Researcher: What surface does this minibinder cover on its target, the PUA domain-containing protein from Thermoprotei?

The target sequence is: MSYVRKPTNEELRFLRSIMNYQFMIDEADKVITDDVLLRVSKNTGRIRAVLDGATGKTIATLVASTHTFNLWLEGGLRLHRVVPKPKLRVIVFNEISDGVVEAKSTVFAKHVLSIDEDLRSGDEVLVVDEDDNLLCVGRLVLSPDEVMQLLVGPAVKVRECVKYESG

The starting binder, 83 residues long, is: MSEKEREREAFKKLLGEEEWEIIEKKAKEKGLDLNDELDRDKLLIDLLRDNGIEVESEYYNEEDFDVDVSKKGFNILARKKKQ

Computed backbone of the complex, before any changes:
Amino acid sequence: MSYVRKPTNEELRFLRSIMNYQFMIDEADKVITDDVLLRVSKNTGRIRAVLDGATGKTIATLVASTHTFNLWLEGGLRLHRVVPKPKLRVIVFNEISDGVVEAKSTVFAKHVLSIDEDLRSGDEVLVVDEDDNLLCVGRLVLSPDEVMQLLVGPAVKVRECVKYESG
Amino acid sequence: MSEKEREREAFKKLLGEEEWEIIEKKAKEKGLDLNDELDRDKLLIDLLRDNGIEVESEYYNEEDFDVDVSKKGFNILARKKKQ
Repeated sequence: MSYVRKPTNEELRFLRSIMNYQFMIDEADKVITDDVLLRVSKNTGRIRAVLDGATGKTIATLVASTHTFNLWLEGGLRLHRVVPKPKLRVIVFNEISDGVVEAKSTVFAKHVLSIDEDLRSGDEVLVVDEDDNLLCVGRLVLSPDEVMQLLVGPAVKVRECVKYESG
Repeated sequence: MSEKEREREAFKKLLGEEEWEIIEKKAKEKGLDLNDELDRDKLLIDLLRDNGIEVESEYYNEEDFDVDVSKKGFNILARKKKQ
């Protein structure tokens, strides 16, 4: 059970500092903007999610035990606008980009053209095509070295993708 | 074709025919449904382990974390064993 409310200024500073630390950025105020709303647990009072204030779309969920964010598509879109290539990116080949968006579940190592070498296994990542269009957000399964050296298995477990448009 | 069938077919195309045949045989042996994302995740974990890749996995359901947004799946962390 949860409810939605406005953050306090202290909460905004706290959430932004967690995000800045997690992603090694200083632009979290452009992701967690002043107009966001918080989803809060009724039972514990803990912050569980950060929402777009206008649309209610989930920007990110907060893992209480680790104080780390899981990105949802809206959060990925906001991060993508503020972090320069290659930061946070897993770049897939253009020819499989539609397949990735349609499948919505896994980016395989063999399909990765390049990857931000500063990422670590378990990090939240931006899956992009060769033109840097955001495709999906998800969690990196393999380290960057493993992705580029191993041709077997998943590189990213996808959480949410842009809408697939056939045509 | 249903949304789940389209996702399965996209997954199959991404995975490739050789690995898909292996996955399909394993699915039949284990009674798993290739239209189900969780079942495909289980089969991918098996494939990784068969290829000597160390895999840590944990089933999750985000509803268990008192969050209104839900997604079921496995948290998968894979590492190549040092030789």

Modeller: It covers exposed hydrophobic patches bordered by basic residues. The binder's first helix lies over target Phe108, its third helix brings acidic side chains to target Lys157, and its second strand pairs with the target backbone at Val141. These structures and the effects on binding, however plausible, are computed rather than measured.

Researcher: The first step is Ile53→Phe + Val67→Asp + Leu77→Ile. Ile53 has no lasting contact, Val67 grazes target Arg48, and Leu77 skims target Ser121, Gly122 and Val141. Is the variant predicted to be the better binder?

Modeller: Yes, predicted far better, and it becomes the working design. Phe53 rests against target Leu142 and Leu150, Ile77 settles onto target Ser121 and Gly122, and Asp67 has no regular partner. Binder Tyr60 also gains contact with target Arg159, and binder Glu62 with target Thr61 and Trp72. Covering exposed leucines with a ring plausibly helps, but no single substitution can take the credit.

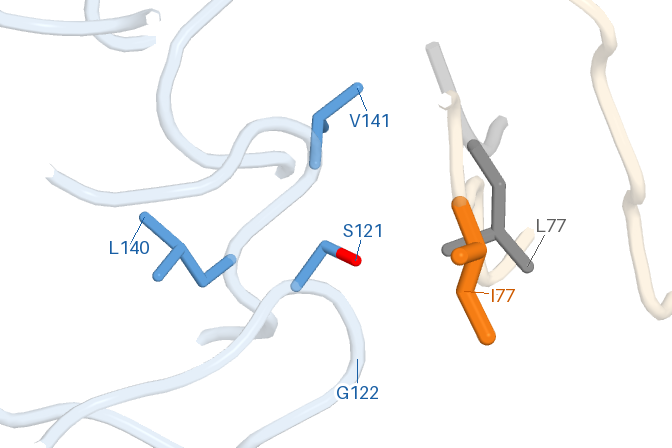
Leu77→Ile, with the old side chain gray, the new one orange, and target Ser121, Gly122, Leu140 and Val141 blue. The close-ups each come from a single predicted structure, whose polar contacts are dashed; the description keeps to bonds found in a majority of the models.

Researcher: Leu14, in the binder's first helix, nestles among target Ile96, Gly99, Val100, Phe108 and His111. How does Leu14→Thr stack up against the working design?

Modeller: It is predicted to fall behind, so leucine stays. Threonine still meets target Gly99, Phe108 and His111, with a backbone hydrogen bond to the histidine, but loses Ile96 and Val100. A shorter, more polar side chain probably fills this hydrophobic site less well.

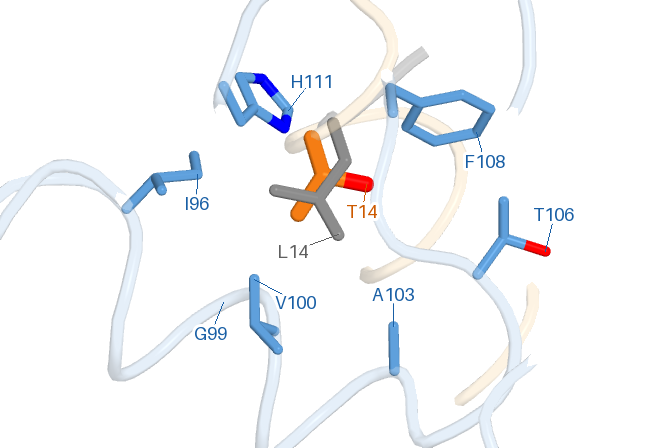
Leu14→Thr among target Ile96, Gly99, Val100, Phe108 and His111.

Researcher: At that same site, what is the verdict on Leu14→Lys: tighter, looser or the same?

Modeller: Much looser, by prediction, and it is dropped. The variant cannot be placed reliably on the target, so its contacts are unknown. Burying a charge where leucine sits would probably be costly.

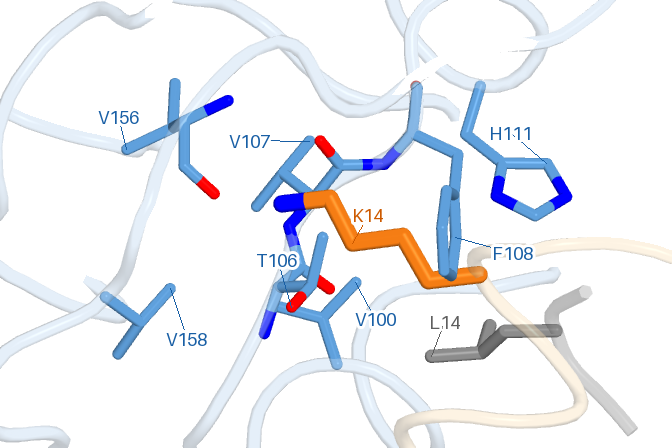
Leu14→Lys laid onto the earlier design's pose, near target Val100, Phe108 and His111.

Researcher: Next door, binder Leu15 leans on target Phe108 and makes a backbone hydrogen bond to target Lys110. Does Leu15→Ile impair binding?

Modeller: No, it improves predicted binding and joins the working design. Isoleucine keeps both interactions. It branches closer to the backbone than leucine does, but the contacts do not explain the gain.

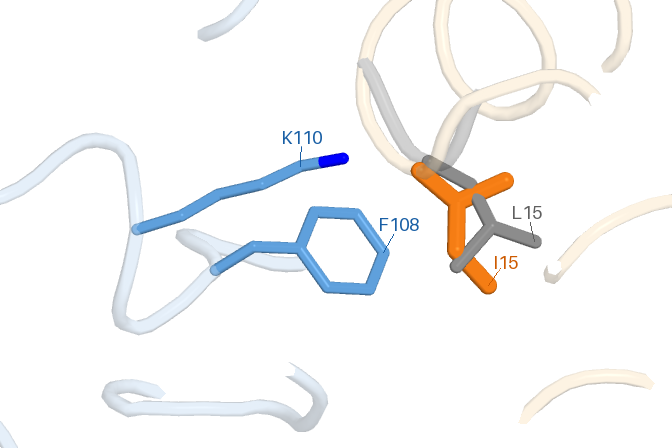
Leu15→Ile beside target Phe108 and Lys110.

Researcher: Evaluate Ile15→Leu + Glu19→Asp + Asn75→Phe. Ile15 has those same partners; Glu19, in the second helix, touches target Val152; and Asn75, in the second strand, lies against target Arg139 and hydrogen-bonds to target Arg159.

Modeller: The variant is expected to underperform the working design by a wide margin and is set aside. Leu15 keeps its contacts, Asp19 only brushes target Lys110 and Val152, and Phe75 stays against target Arg139 but loses the hydrogen bond. Reversing the previous step probably costs something; the other two substitutions' shares cannot be separated.

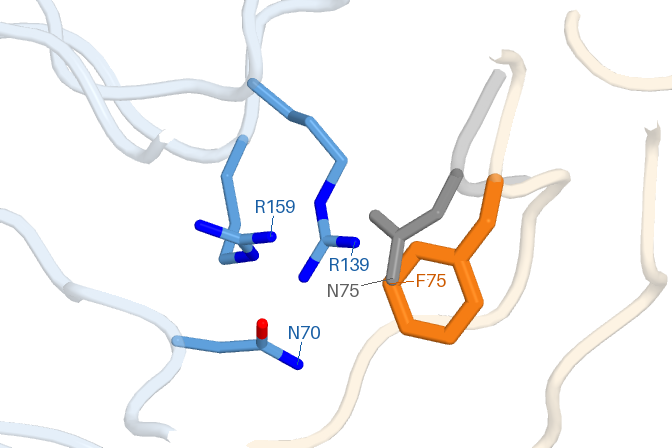
Asn75→Phe with target Asn70, Arg139 and Arg159.

Researcher: Lys80, in a loop near the binder's end, makes a backbone hydrogen bond to target Glu146. Is Lys80→Arg predicted to bind better?

Modeller: Yes, predicted better, and arginine is carried forward. The backbone bond persists, while binder Leu44 loses touch with target Thr106. Arginine retains the positive charge and shows no new interaction, so the reason is unclear.

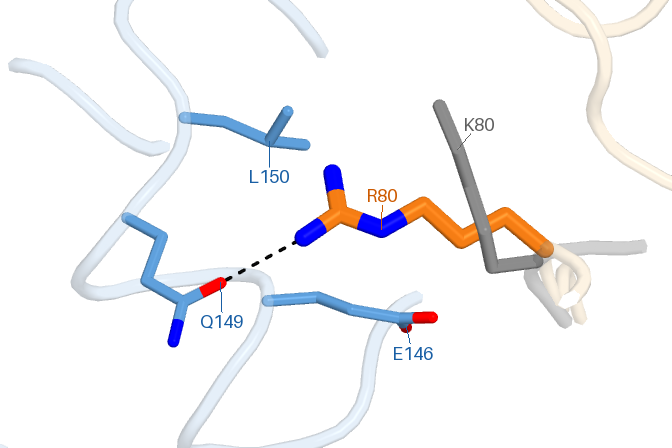
Lys80→Arg near target Glu146, Gln149 and Leu150.

Researcher: Binder Asn75 now hydrogen-bonds to target Asn70 and Arg159 while resting on target Arg139. Where does Asn75→Lys stand against the working design?

Modeller: Behind it in predicted binding, so asparagine stays. Lysine still lies against target Arg139, putting like charges together, and both hydrogen bonds vanish. Binder Tyr60 also loses target Trp72 and Arg159. The missing bonds probably matter, with repulsion a possible further cost.

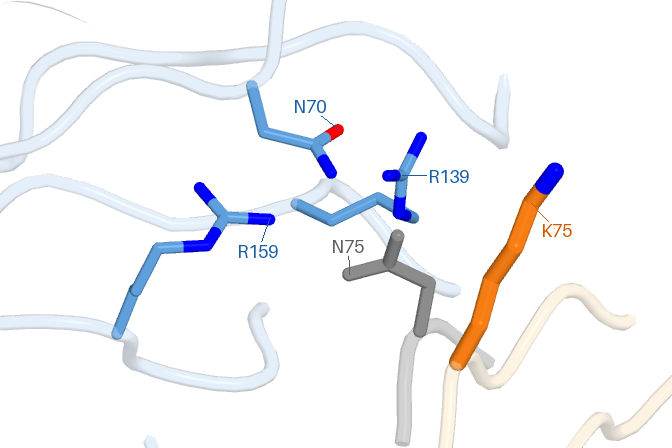
Asn75→Lys with target Asn70, Arg139 and Arg159.

Researcher: Binder Glu19 sits against target Val152. Is binding tighter, looser or the same with Glu19→Phe?

Modeller: Predicted looser, so it is not kept. The ring touches the same valine, and the contacts offer no clear cause. Perhaps an acid suits this generally basic surface better than a bulky hydrophobic group does.

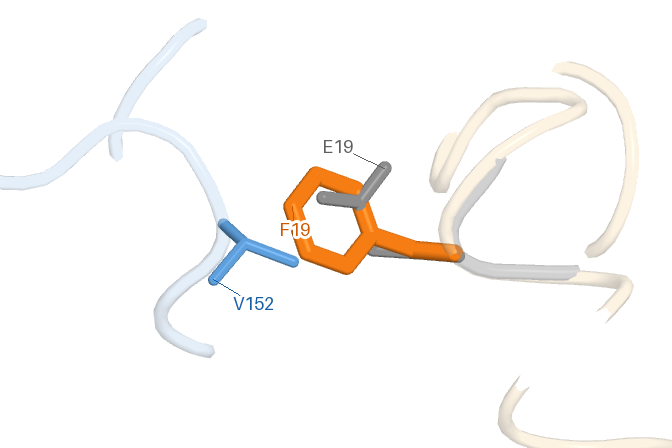
Glu19→Phe beside target Val152.

Researcher: Phe11, in the binder's first helix, meets target Phe108. Does Phe11→Ser impair binding?

Modeller: Yes, modelled binding is severely impaired, and phenylalanine stays. Serine hydrogen-bonds to target Ser105, but neither it nor binder Leu14 now contacts target Phe108. Binder Glu37 also loses target Ser105 and its salt bridge to target Lys157. Despite some new contacts elsewhere, a small polar group apparently cannot replace the aromatic packing.

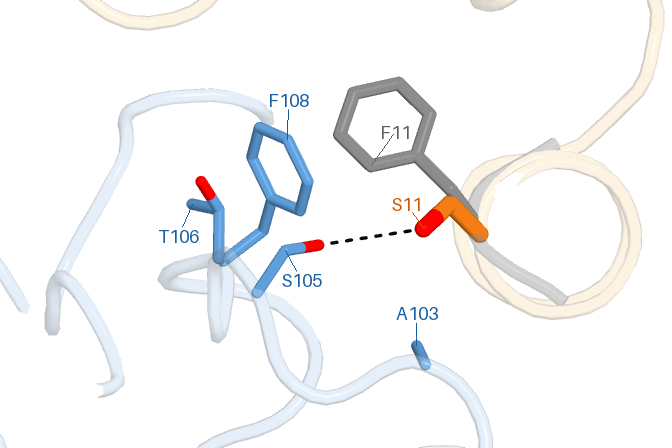
Phe11→Ser near target Ala103, Ser105, Thr106 and Phe108.

Researcher: Return to binder Asn75, with its hydrogen bonds to target Asn70 and Arg159. How do you assess Asn75→Leu?

Modeller: It is expected to underperform the working design, which stands. Leucine is similar in size and still touches target Arg139, but its side chain cannot hydrogen-bond, and binder Tyr60 again loses its partners. That suggests the trouble with lysine goes beyond charge.

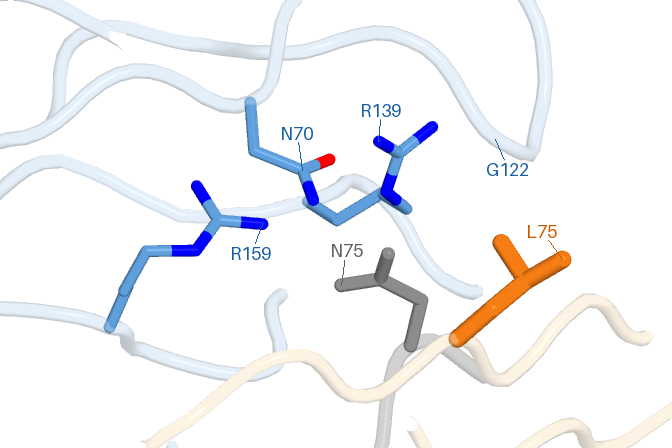
Asn75→Leu with target Asn70, Gly122, Arg139 and Arg159.

Researcher: Is Asn75→Tyr, replacing that same hydrogen-bonded amide, predicted to make a better binder?

Modeller: No, predicted worse, and it is left out. Tyrosine lies against target Arg139 without making either bond. Some contacts appear elsewhere, but binder Glu62 loses target Thr61 and Trp72, and binder Ile76 loses target Lys157. Its hydroxyl probably sits too far out to stand in for the compact amide.

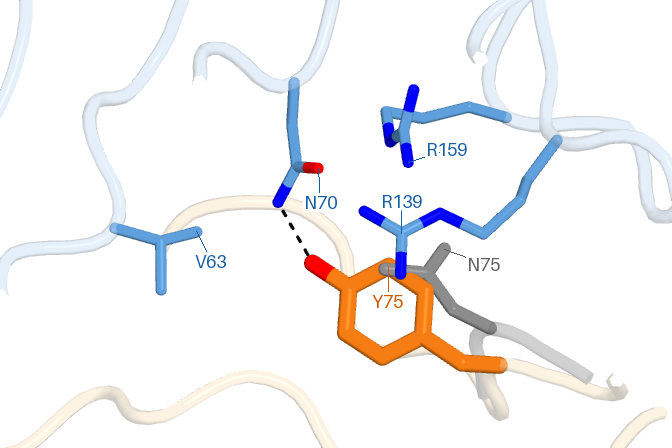
Asn75→Tyr with target Val63, Asn70, Arg139 and Arg159.

Researcher: How does Glu19→Leu + Asp41→Gln + Lys71→Ile compare with the working design? Glu19 touches target Val152, Asp41 in the third helix forms a salt bridge with target Lys157, and the loop residue Lys71 lies against target Trp72.

Modeller: It is predicted far behind, and none of the three is kept. No dependable bound arrangement emerges. Neutralizing Asp41 would remove a salt bridge, but three charged residues change together, so the cause stays unassigned.

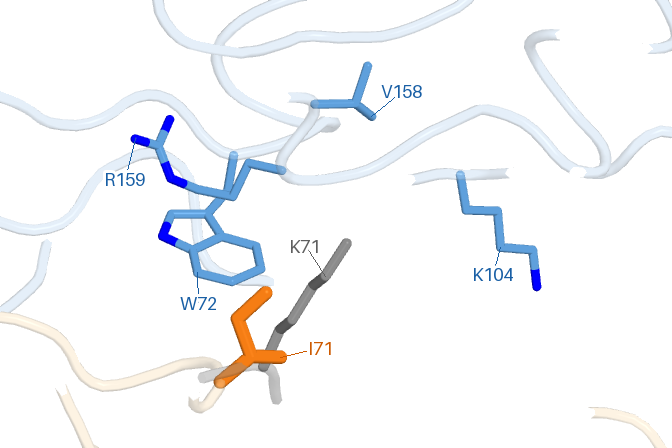
Lys71→Ile near target Trp72, Lys104, Val158 and Arg159.

Researcher: Arg6, in the binder's first helix, only grazes target Glu102. What is your verdict on Arg6→Lys?

Modeller: About the same predicted binding, and the working design keeps arginine. Lysine makes equally faint contact with that glutamate, consistent with a peripheral position that accepts either positive side chain.

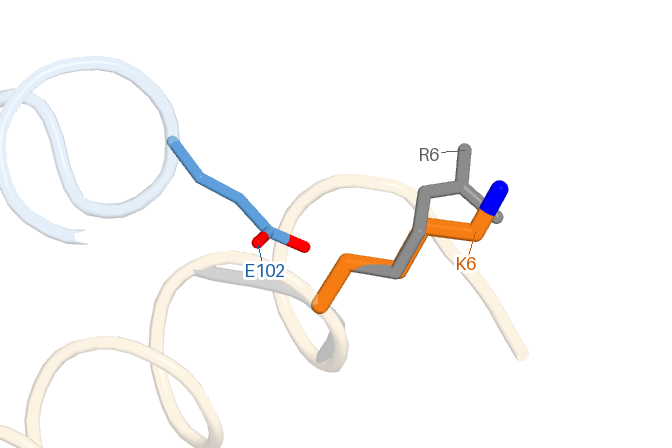
Arg6→Lys beside target Glu102.

Researcher: Does Asp41→Gln + Tyr60→Phe + Asn75→Lys impair binding? Asp41 pairs with target Lys157, Tyr60 in the first strand rests on target Trp72 and Arg159, and Asn75 bonds to target Asn70 and Arg159.

Modeller: Yes, predicted binding suffers greatly, and the variant is discarded. Its placement is too uncertain to give contacts. Asn75→Lys is already unfavorable alone; losing the salt bridge or the tyrosine hydroxyl may add to that, but neither is tested separately.

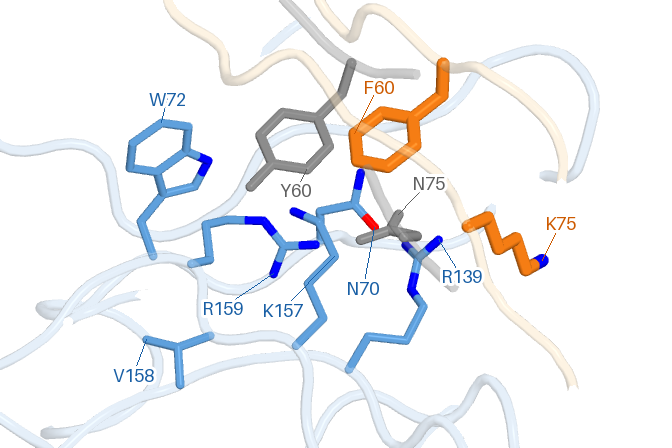
Asn75→Lys + Tyr60→Phe near target Asn70, Trp72, Arg139 and Arg159.

Researcher: Evaluate Tyr60→Ile, which replaces the binder ring lying against target Trp72 and Arg159.

Modeller: The prediction is that it underperforms, so tyrosine remains. Isoleucine finds no stable contact, binder Glu62 loses target Thr61 and Trp72, and binder Asn75 loses its bond to target Asn70. A flat aromatic ring suits tryptophan and arginine neighbors, and may also steady the surrounding interface.

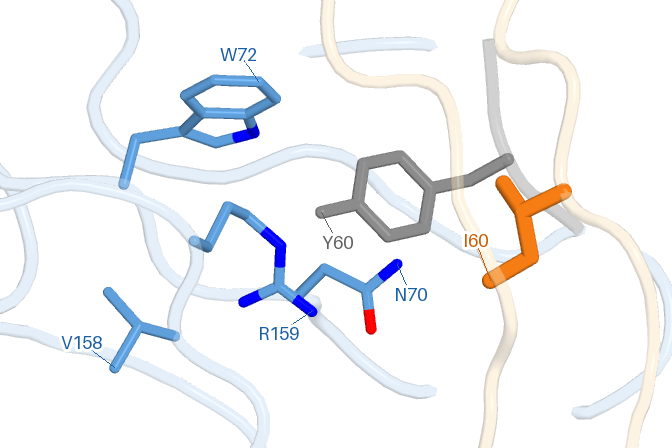
Tyr60→Ile near target Asn70, Trp72, Val158 and Arg159.

Researcher: Glu37, in the binder's third helix, touches target Ser105 and forms a salt bridge with target Lys157. Is Glu37→Asp predicted to be the better binder?

Modeller: No, predicted worse, and glutamate stays. Aspartate holds neither contact. It has the same charge but is one methylene shorter, so reach is the likely problem.

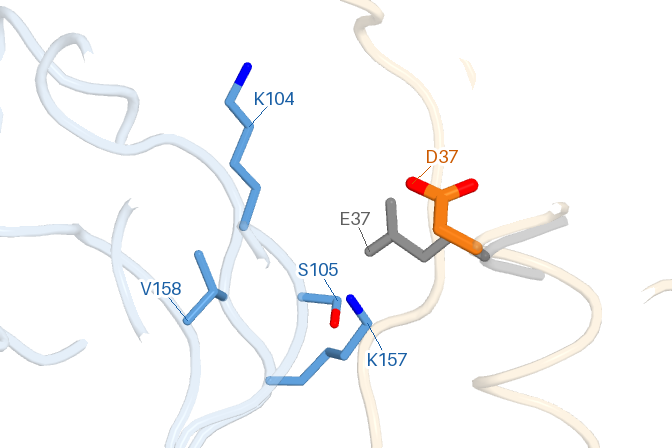
Glu37→Asp near target Lys104, Ser105, Lys157 and Val158.

Researcher: Which design ranks best overall?

Modeller: The one carrying Leu15→Ile + Ile53→Phe + Val67→Asp + Leu77→Ile + Lys80→Arg. It is predicted to bind far better than the start, with a confidently modelled interface.

Its sequence is: MSEKEREREAFKKLIGEEEWEIIEKKAKEKGLDLNDELDRDKLLIDLLRDNGFEVESEYYNEEDFDDDVSKKGFNIIARRKKQ

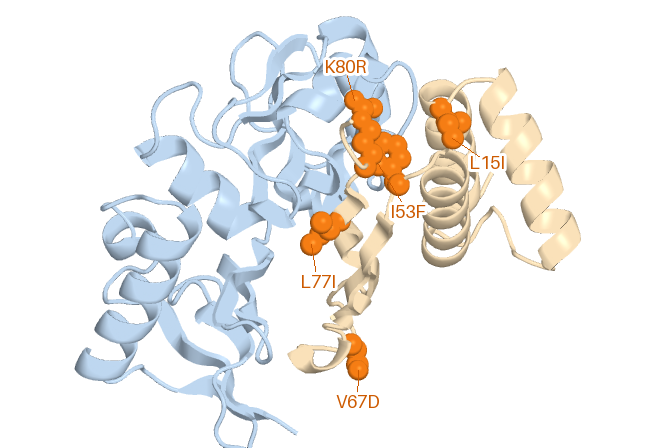
The whole final complex, with the target pale blue, the binder pale orange, and side chains that differ from the start as orange spheres.

Researcher: What does this target want from a binder?

Modeller: The predictions favor hydrophobic cover around target Phe108: an aromatic ring at binder position 11, leucine at 14, and isoleucine over leucine at 15. They also favor binder Tyr60 against target Trp72 and Arg159. Binder Phe53, over target Leu142 and Leu150, is supported only together with binder Asp67 and Ile77.

Among polar groups, they favor a precise fit. Binder Asn75 bridges target Asn70 and Arg159, and binder Glu37 is long enough to reach target Lys157. Binder Asp41 shares that lysine, though its own contribution is not isolated. Glutamate at binder position 19 and arginine at 80 are preferred for less clear reasons, while position 6 accepts arginine or lysine.

They argue against small polar or charged replacements in the hydrophobic cluster, against shortening the acid at binder position 37 or removing the ring at 60, and against trading the amide at 75 for a positive, aliphatic or aromatic side chain.